# Reading a Binder's Interface, One Edit at a Time

Our target is a late embryogenesis abundant protein from Bacteroidota; the sequence used here may be one domain of it. Our binder is a small helical protein of 65 residues.

Target sequence: MKPVPHLPFLLTAFLTITIISCRNIKSPELKEIENLSIHKMGLKESVVNLKVHYFNPNNFGVKLKKAEGNAWIDGKALGQFTMDSLIKIAPKSDFWIPVKLKLDMSHFVENMAAAFLGKQVMLKINGTARVGKGFLFMNYPLEYEGKQSLESWLK

Starting binder sequence: EEKSAEEILEEILNDPEKFNAFPKEIQKEFKEDMKKYGAESKEEKIEILAETILQYFIKHLIKNN

Folding the sequences together gives this model.
């Protein structure tokens, strides 16, 4: 009696390919920040323009159309970030994202003064990125939460 | 009801213990910029300090990730 594996094998292969595709997406690697400039300096709100240098370690390209979100330090609003330029990201390539930061200066200065006296702050980032492949675009969550130590910044 | 950035920065400028708690790079750059721009008024010093802190924060926050 022969096993009849061809239909179950094709289904298993299909599911494996789908799972591998989801698991094979690698996060961009941060390289550096360039072209930091203060576009608007105010004691209530400041606007900073910068370009973030990443590397795409994937063997496929994507398009980044929009990203936006908010950041907090120790539960207090730090500011907002936005990116509204279409960026075509080639496979295995470096790319640069122009980012605009809008900072609440009272919370920013207060948090920085307190953080320089302490060893850790809780940084939280929450937002969305609109990412595309071919003609299809989807919204992906941008989420980060972690402790940051400013003591390492002193060295 | 919360202190403004101007009030917080003024307190730092008026209290050497608070100012000296900041990273030495910030202290050095602030003093250099005050001299470079001839900052005399408190408002000018507050603006320079705010900019120095902001530049330091962004440069080092991402460098550590």
């Amino acid at each position: 009696m022969k096993p009849v594996p061809h239909l179950p094998f094709l289904l298993t292969a299909f599911l494996t390919i789908t799972i591998i595709s989801c698991r094979n997406i690698k996060s961009p690697e941060l390289k550096e920040i360039e072209n930091l400039s203060i576009h608007k300096m105010g004691l209530k709100e400041s606007v900073v323009n910068l370009k973030v240098h990443y590397f795409n370690p994937n063997n496929f390209g994507v398009k980044l159309k929009k990203a936006e979100g908010n950041a907090w330090i120790d539960g207090k609003a730090l500011g907002q970030f936005t990116m509204d330029s279409l960026i075509k990201i080639a496979p295995k390539s470096d790319f640069w994202i122009p980012v605009k930061l809008k900072l609440d200066m009272s919370h920013f200065v207060e948090n920085m003064a307190a953080a320089f006296l302490g060893k850790q702050v809780m940084l939280k980032i929450n937002g969305t990125a609109r990412v595309g492949k071919g003609f299809l675009f989807m919204n992906y969550p941008l989420e980060y939460e972690g402790k940051q130590s400013l003591e390492s910044w002193l060295k | 009801e919360e202190k403004s950035a101007e009030e917080i920065l003024e307190e730092i400028l008026n209290d050497p213990e608070k100012f000296n708690a900041f990273p030495k790079e910030i202290q050095k750059e602030f003093k250099e910029d005050m001299k470079k721009y001839g900052a005399e008024s408190k408002e000018e010093k507050i603006e320079i300090l705010a900019e120095t802190i902001l530049q330091y924060f962004i440069k080092h926050l991402i460098k550590n990730n």

How does the starting design sit? Most of its contacts come from its long last helix, helix 4. Along it, the binder's L54, I58 and I62 face target residues such as L30, I33, L36, I38, V48 and L103. The binder's I53, Y56 and F57 face the target's F108, M112, F116 and W153. Helix 1 adds A5, E6, I8 and L9, near the target's L43, M105 and V109, while F22 and P23, in a loop, meet F116. The surface being covered is largely hydrophobic.

Structures and outcomes alike are computed: every effect on binding is read from how a structure prediction model scores the interface, and none is measured. Whether any of these designs really binds is unknown. Each trial edits the best design so far and is compared with it.

## 1. Trial 1: A21S/I46P/E51I/I53T

Q: Would A21S/I46P/E51I/I53T disrupt binding to the target?

A: Yes, binding is predicted to be disrupted, and the starting design remains the best so far. A21 is in helix 2 and only grazes the target's F116 and L117. The other three are in helix 4, where I46 packs against L43, E51 against I38, and I53 against F108 and M112. The model can't place the edited side chains dependably, so their new contacts are unknown. One likely contributor is T53, which is smaller and more polar than isoleucine beside hydrophobic neighbors, but four edits share this result.

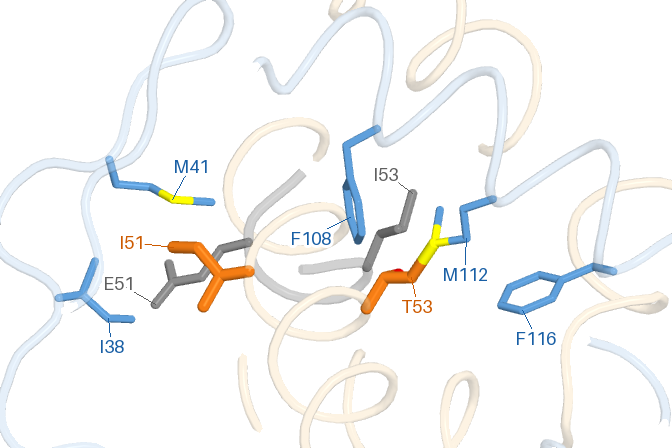
Close-up of E51I and I53T with the target's I38, M41, F108, M112 and F116; the old side chains are gray, the new ones orange and the target's residues blue. Only one of the repeated predictions is pictured each time, with dashes for its possible hydrogen bonds; only those that persist from model to model count as bonds in the text.

## 2. Trial 2: E47L/I53M

Q: How would E47L/I53M change the binder's engagement with the target?

A: It strengthens engagement, by the model's prediction, and both edits are carried forward. Both sit in helix 4. E47 merely skims the target's M41, whereas L47 packs against L43. At 53, isoleucine meets F108 and M112, while methionine meets V109, M112 and F116. Nearby, A5 now reaches V109 and E51 reaches M41. A fair inference is that two hydrophobic side chains suit these hydrophobic neighbors, though the pair is tested only together.

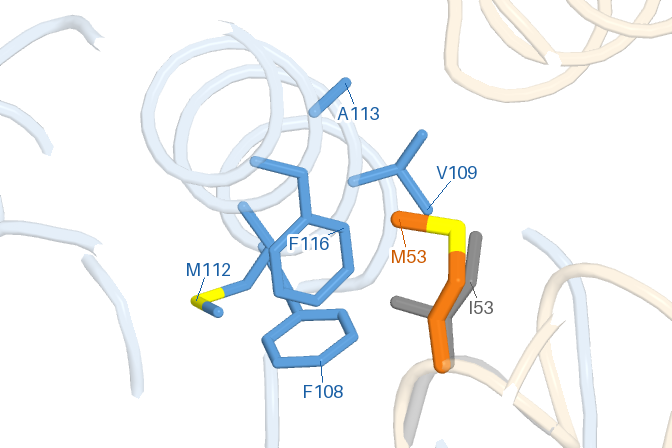
Close-up of I53M with the target's F108, V109, M112, A113 and F116.

## 3. Trial 3: A50V/E51K

Q: If the A50V/E51K variant were made, would it lose grip on the target?

A: Yes, its grip is predicted to loosen greatly, so the best design so far is unchanged. These are neighbors in helix 4. A50 lightly touches the target's M41, L43 and M105; E51 packs against I38 and M41. Neither replacement gets a reliable position in the model. Valine is bulkier than alanine, so crowding at 50 is a possible cause, but the charge reversal at 51 can't be separated from it.

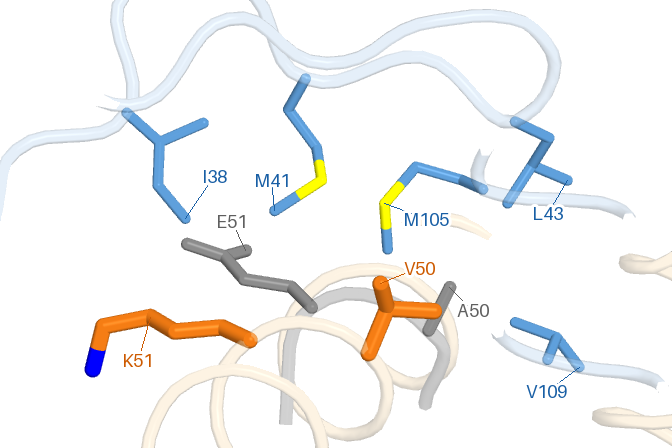
Close-up of A50V and E51K with the target's I38, M41, L43, M105 and V109.

## 4. Trial 4: A50R/F57R

Q: Would A50R/F57R disrupt binding to the target?

A: Yes, binding is predicted to be badly disrupted, and neither edit is kept. Position 50 again lies lightly against M41, L43 and M105 of the target. F57, further along helix 4, packs against F108, M112 and W153. The model settles on no trustworthy placement for either arginine. At 57, a charged side chain replaces an aromatic one among hydrophobic residues, which probably costs binding; how much R50 adds is unclear.

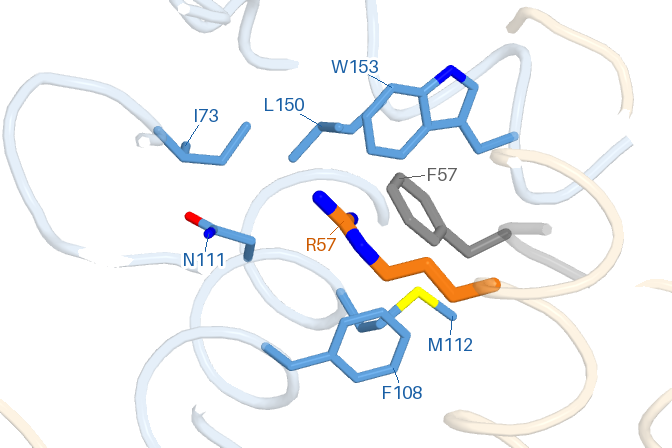
Close-up of F57R with the target's I73, F108, N111, M112, L150 and W153.

## 5. Trial 5: A50E/I58R

Q: How would A50E/I58R change the binder's engagement with the target?

A: It weakens engagement severely, according to the prediction, and the best design so far stands. A50 is the same lightly touching helix 4 residue as before, and I58 packs against the target's L36 and V48. With the edits, both positions become uncertain in the model. Arginine brings a positive charge to a spot where isoleucine has hydrophobic neighbors, a plausible reason for the loss, although E50 may share the blame.

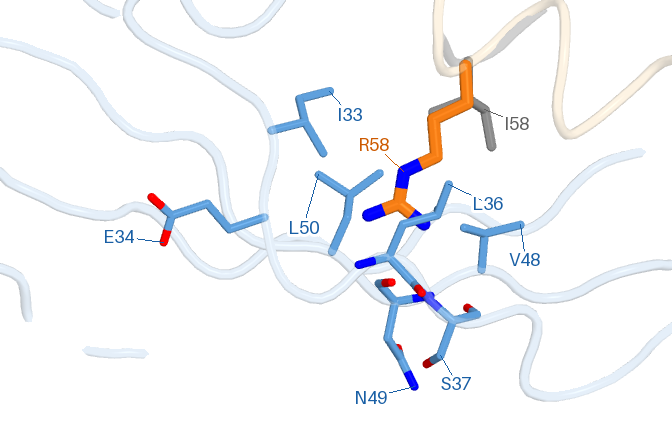
Close-up of I58R, with the variant laid onto the earlier design's pose, and the target's I33, E34, L36, S37, V48, N49 and L50.

## 6. Trial 6: M53F/L61Y

Q: If the M53F/L61Y variant were made, would it lose grip on the target?

A: Yes, its grip is predicted to loosen, and the best design so far keeps M53 and L61. Both residues are in helix 4. M53 packs against the target's V109, M112 and F116, but F53 keeps only F116. L61 packs against W153, while Y61 finds no lasting partner. The thinner set of contacts fits the weaker prediction, without showing which edit matters more.

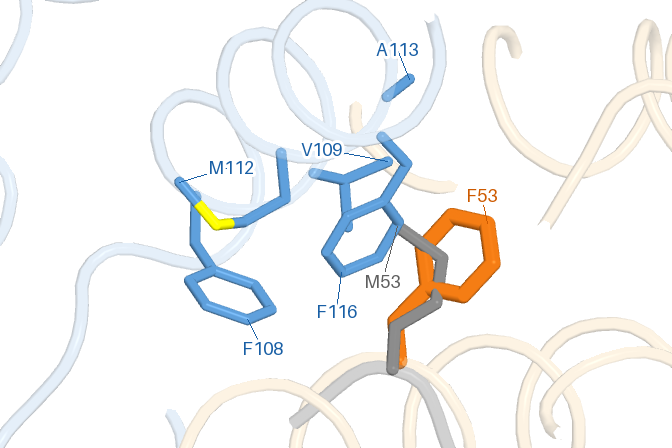
Close-up of M53F with the target's F108, V109, M112, A113 and F116.

## 7. Trial 7: L61V/I62W

Q: Would L61V/I62W disrupt binding to the target?

A: No, it is predicted to enhance binding, and both edits join the best design so far. These residues lie near the end of helix 4. L61 packs against W153; the smaller V61 just brushes L123, Q148 and W153. W62 packs against L30 and I33, exactly as I62 does. Elsewhere, the binder's P23 gains L150 and N64 gains S152. The contacts at the edited positions don't explain the improvement by themselves.

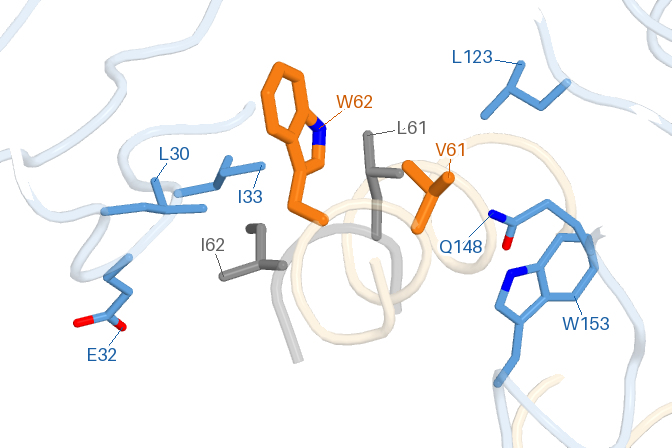
Close-up of I62W and L61V with the target's L30, E32, I33, L123, Q148 and W153.

## 8. Trial 8: M53L/L54I

Q: How would M53L/L54I change the binder's engagement with the target?

A: It weakens engagement greatly in the prediction, so neither edit is carried forward. In helix 4, M53 packs against the target's M112, A113 and F116, while L53 meets only F108. Its neighbor does the opposite: L54 meets V48, L103 and F108, and I54 meets I38, M41, L103, M105 and F108. The binder's F22 also loses A113 and L117, and Q55 loses I38. The reduced contacts at 53 may outweigh the gains at 54, but this trial can't separate them.

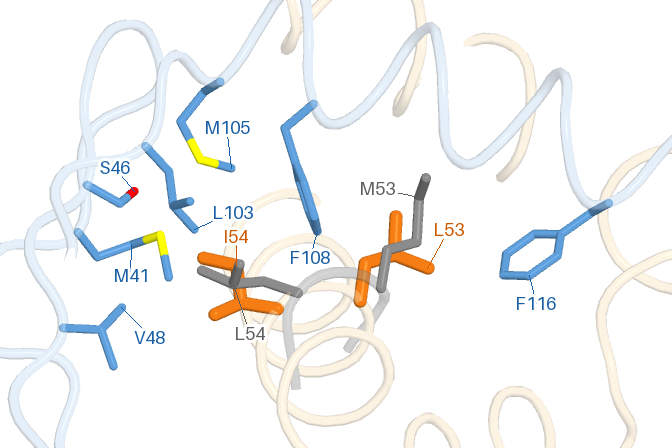
Close-up of L54I and M53L with the target's M41, S46, V48, L103, M105, F108 and F116.

## 9. Trial 9: E6F/H60I

Q: If the E6F/H60I variant were made, would it lose grip on the target?

A: Yes, its grip is predicted to loosen greatly, and the best design so far is untouched. E6, in helix 1, packs against the target's L43, and so does F6. H60, in helix 4, packs against W153, whereas I60 only brushes W153 and L154. Away from the edits, P23 loses L150, and N64 loses both its packing on S152 and its side chain's hydrogen bond to that residue's backbone. These losses gather around position 60, which makes H60I the likelier culprit, though not a proven one.

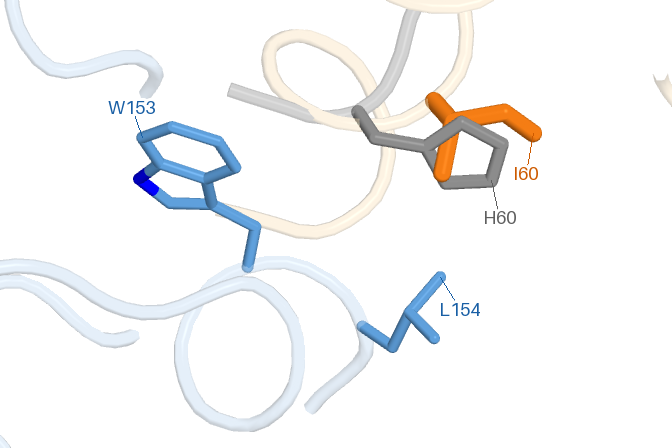
Close-up of H60I with the target's W153 and L154.

## 10. Trial 10: E6D/F57L

Q: Would E6D/F57L disrupt binding to the target?

A: Yes, binding is predicted to be disrupted, and both original residues stay. In helix 1, E6 packs against the target's L43, but the shorter D6 just grazes it. In helix 4, L57 keeps the F108, M112 and W153 contacts of F57. A5's backbone gains a hydrogen bond to E110, while E2 loses its hydrogen bond to H107. Leucine keeps the neighbors but not the aromatic ring, which may matter beside F108 and W153.

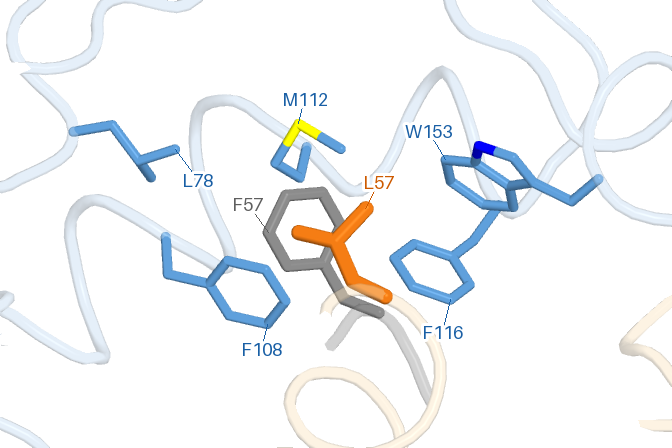
Close-up of F57L with the target's L78, F108, M112, F116 and W153.

## 11. Trial 11: A5L/V61I

Q: How would A5L/V61I change the binder's engagement with the target?

A: It weakens engagement greatly, the model predicts, and the best design so far remains. A5, in helix 1, packs against the target's L43 and V109. V61, in helix 4, lightly touches L123, Q148 and W153. Once edited, neither side chain has a placement worth trusting. Leucine is larger than alanine, so crowding at 5 is a reasonable suspicion, but V61I changes alongside it.

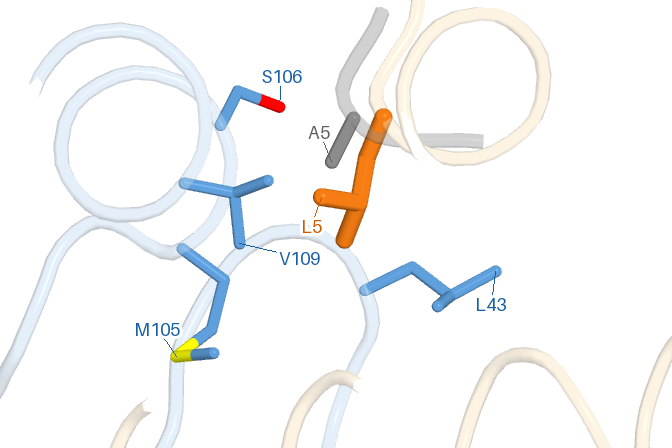
Close-up of A5L with the target's L43, M105, S106 and V109.

## 12. Trial 12: L54I/Y56F

Q: If the L54I/Y56F variant were made, would it lose grip on the target?

A: No, its grip is predicted to tighten, and both edits are carried forward. In helix 4, L54 packs against the target's V48, L103 and F108; I54 meets I38, M41, L103, M105 and F108. Y56 packs against F116 alone, while F56 adds L150 and L154. Some contacts go: F22 loses L117, M53 loses A113 and Q55 loses I38. Phenylalanine lacks tyrosine's polar hydroxyl, which probably suits these hydrophobic neighbors.

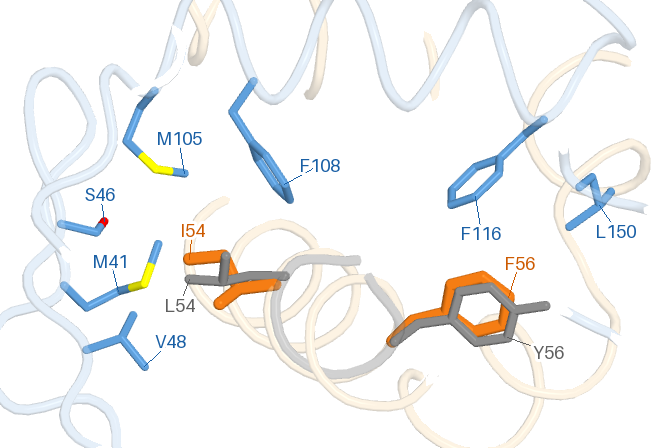
Close-up of L54I and Y56F with the target's M41, S46, V48, M105, F108, F116 and L150.

## 13. Trial 13: Y37K/K63P

Q: Would Y37K/K63P disrupt binding to the target?

A: No, binding looks undisturbed in the prediction, and with no gain the edits are not adopted. Y37, in helix 3, has no steady contact with the target, and neither does K37. K63, near the end of helix 4, has none either, but P63 packs against I33. H60 also gains L154, and W62 gains V99. These added contacts bring no predicted advantage.

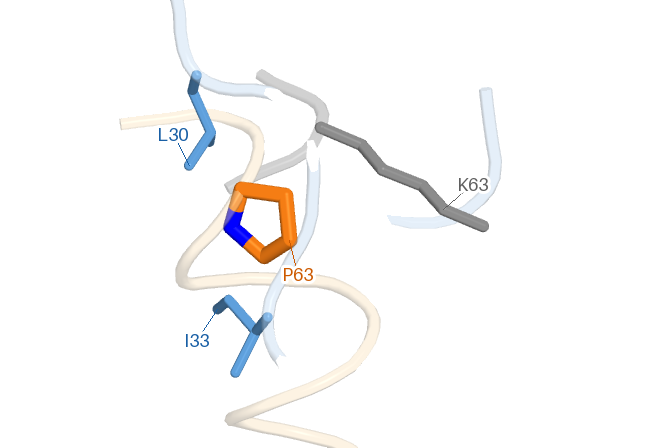
Close-up of K63P, with the old binder laid onto the new pose, and the target's L30 and I33.

## 14. Trial 14: A50G/K63P

Q: How would A50G/K63P change the binder's engagement with the target?

A: It weakens engagement, by prediction, and the best design so far keeps A50 and K63. A50 lightly touches the target's M41 and M105; G50 touches only M41. P63 skims H6, L7, L30 and I33, where K63 has no steady contact. L47 gains M41, F56 gains M112 and H60 gains L154, while A5 loses V109. With more gained than lost, the contacts don't explain the result.

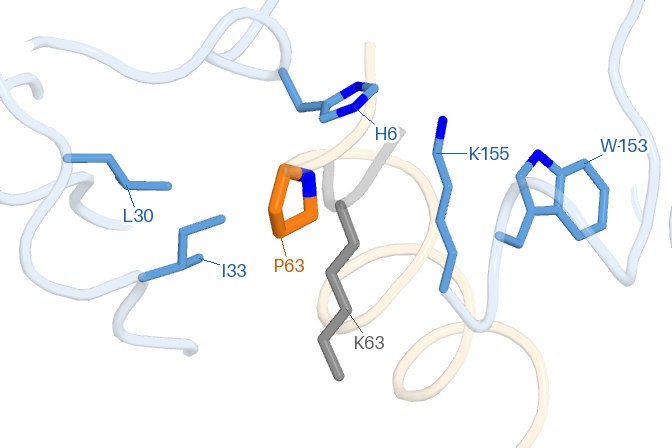
Close-up of K63P with the target's H6, L30, I33, W153 and K155.

## 15. Trial 15: P23G/I46W/F56W/N64S

Q: If the P23G/I46W/F56W/N64S variant were made, would it lose grip on the target?

A: Yes, its grip is predicted to loosen greatly, and all four edits are dropped. The loop residue P23 packs against the target's F116 and L150. In helix 4, I46 packs against L43, F56 against F116, L150 and L154, and N64 brushes S152. The model positions none of the replacements with assurance. Tryptophan is larger than either residue it replaces, so poor fit is possible, but four simultaneous edits leave the cause open.

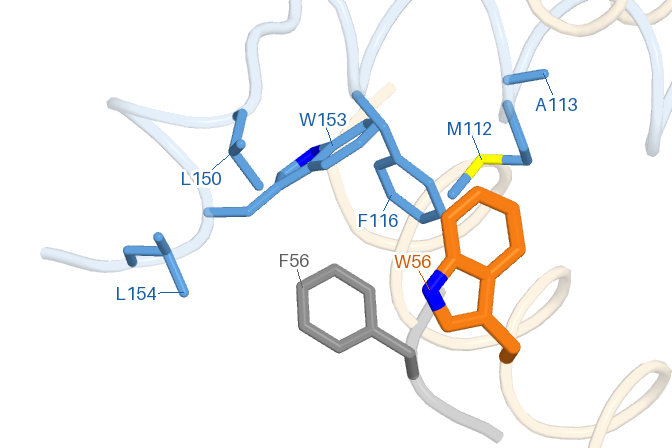
Close-up of F56W, with the variant laid onto the earlier design's pose, and the target's M112, A113, F116, L150, W153 and L154.

## 16. Trial 16: W62L/N65Q

Q: Would W62L/N65Q disrupt binding to the target?

A: No, binding is predicted to hold about level, and the best design so far stays as it is. In helix 4, W62 packs against the target's L30, K31, E32 and I33, while L62 only skims L30, I33, L50 and L101. At the tail, N65 barely meets Y144. Q65 hydrogen-bonds to Q148, and its backbone bonds with the backbones of H6 and L7. K63 also forms a salt bridge with E32. The new polar contacts may offset the lighter packing at 62.

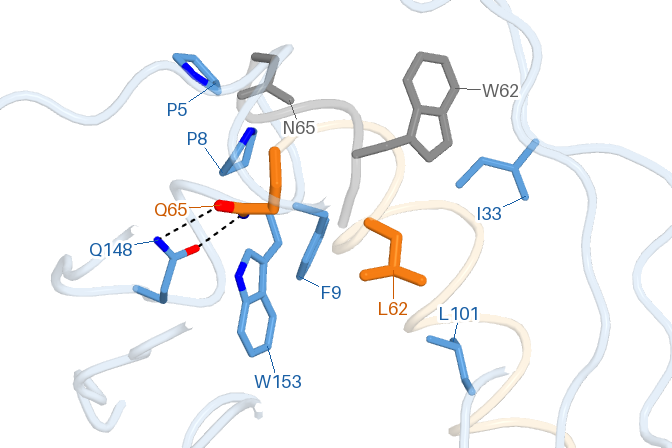
Close-up of N65Q and W62L, with the old binder laid onto the new pose, and the target's P5, P8, F9, I33, L101, Q148 and W153.

## 17. Trial 17: A5L/F57L

Q: How would A5L/F57L change the binder's engagement with the target?

A: It weakens engagement greatly in the model's estimate, and neither edit is retained. A5, in helix 1, packs against the target's M105 and V109; F57, in helix 4, packs against F108, M112 and W153. Both leucines lack a dependable placement. Extra bulk at 5 and a missing aromatic ring at 57 could each contribute, and the trial doesn't divide the cost between them.

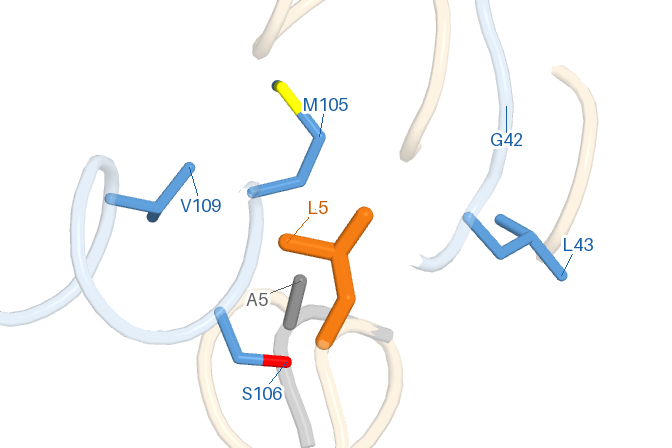
Close-up of A5L with the target's G42, L43, M105, S106 and V109.

## 18. Trial 18: F22L/A50G/Q55R/N65Q

Q: If the F22L/A50G/Q55R/N65Q variant were made, would it lose grip on the target?

A: No, its grip is predicted to tighten, and all four edits are carried forward. In the loop, F22 packs against the target's A113 and F116, and L22 keeps only F116. In helix 4, G50 touches M41 but no longer M105, while R55 brushes I38 as well as L36. At the tail, N65 grazes Y144, whereas Q65 packs against L7. F56 gains M112, and N64's side chain hydrogen-bonds to the backbone of S152; M53 loses V109 and M112. The contacts are mixed, so no single edit earns the credit.

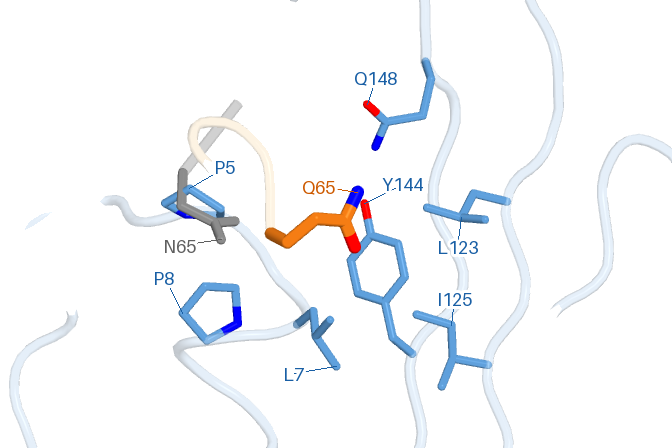
Close-up of N65Q, with the old binder laid onto the new pose, and the target's P5, L7, P8, L123, I125, Y144 and Q148.

## 19. Trial 19: L9F/I54T/I58K/V61Y

Q: Would L9F/I54T/I58K/V61Y disrupt binding to the target?

A: Yes, binding is predicted to be badly disrupted, and the best design so far stands. L9, in helix 1, packs against the target's V109. In helix 4, I54 meets I38, M41, L103, M105 and F108; I58 meets L36, V48, L50 and L101; V61 meets W153. No edited side chain is placed with confidence. Putting lysine's charge among the hydrophobic neighbors of 58 is a likely cost, though the other edits may add to it.

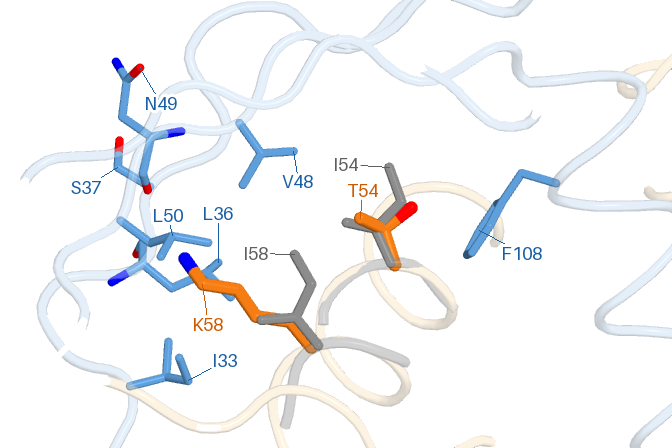
Close-up of I54T and I58K, with the variant laid onto the earlier design's pose, and the target's I33, L36, S37, V48, N49, L50 and F108.

## What this target wants from a binder

The overall best is the design from trial 18, predicted to bind far better than the starting design.

Final binder sequence: EEKSAEEILEEILNDPEKFNALPKEIQKEFKEDMKKYGAESKEEKILILGETMIRFFIKHVWKNQ

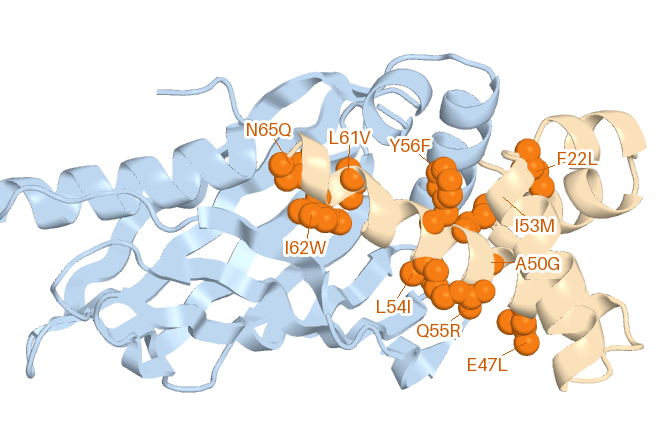
The whole final complex, with the target pale blue, the binder pale orange, and the side chains that differ from the start shown as orange spheres.

What do the predictions favor? Above all, a helix with a hydrophobic face. Binder positions 54 and 58 meet the target's I38, V48, L50, L101 and L103, and isoleucine serves at both. Charge at 58 appears in two strongly losing sets, and threonine at 54 in one. Positions 56 and 57 meet F108, M112, F116 and W153, where phenylalanine is favored; leucine or arginine at 57, and tryptophan at 56, occur only in losing sets.

Position 53 favors methionine: threonine, phenylalanine and leucine all appear in weaker variants. Leucine at 47 arrives with a gain. Position 62 seems to accept tryptophan or leucine, and histidine at 60 looks worth keeping beside W153.

Small residues matter too. Alanine at 5 is favored, since both sets with leucine there fare far worse. Position 50 favors alanine or glycine over valine, arginine or glutamate, although glycine appears in one losing set and one winning set.

Nearly all these edits are tried in company, so each lesson is a lead rather than a rule. The safest reading is to keep the hydrophobic face of helix 4, avoid charge at 57 and 58, and avoid bulk at 5 and 50.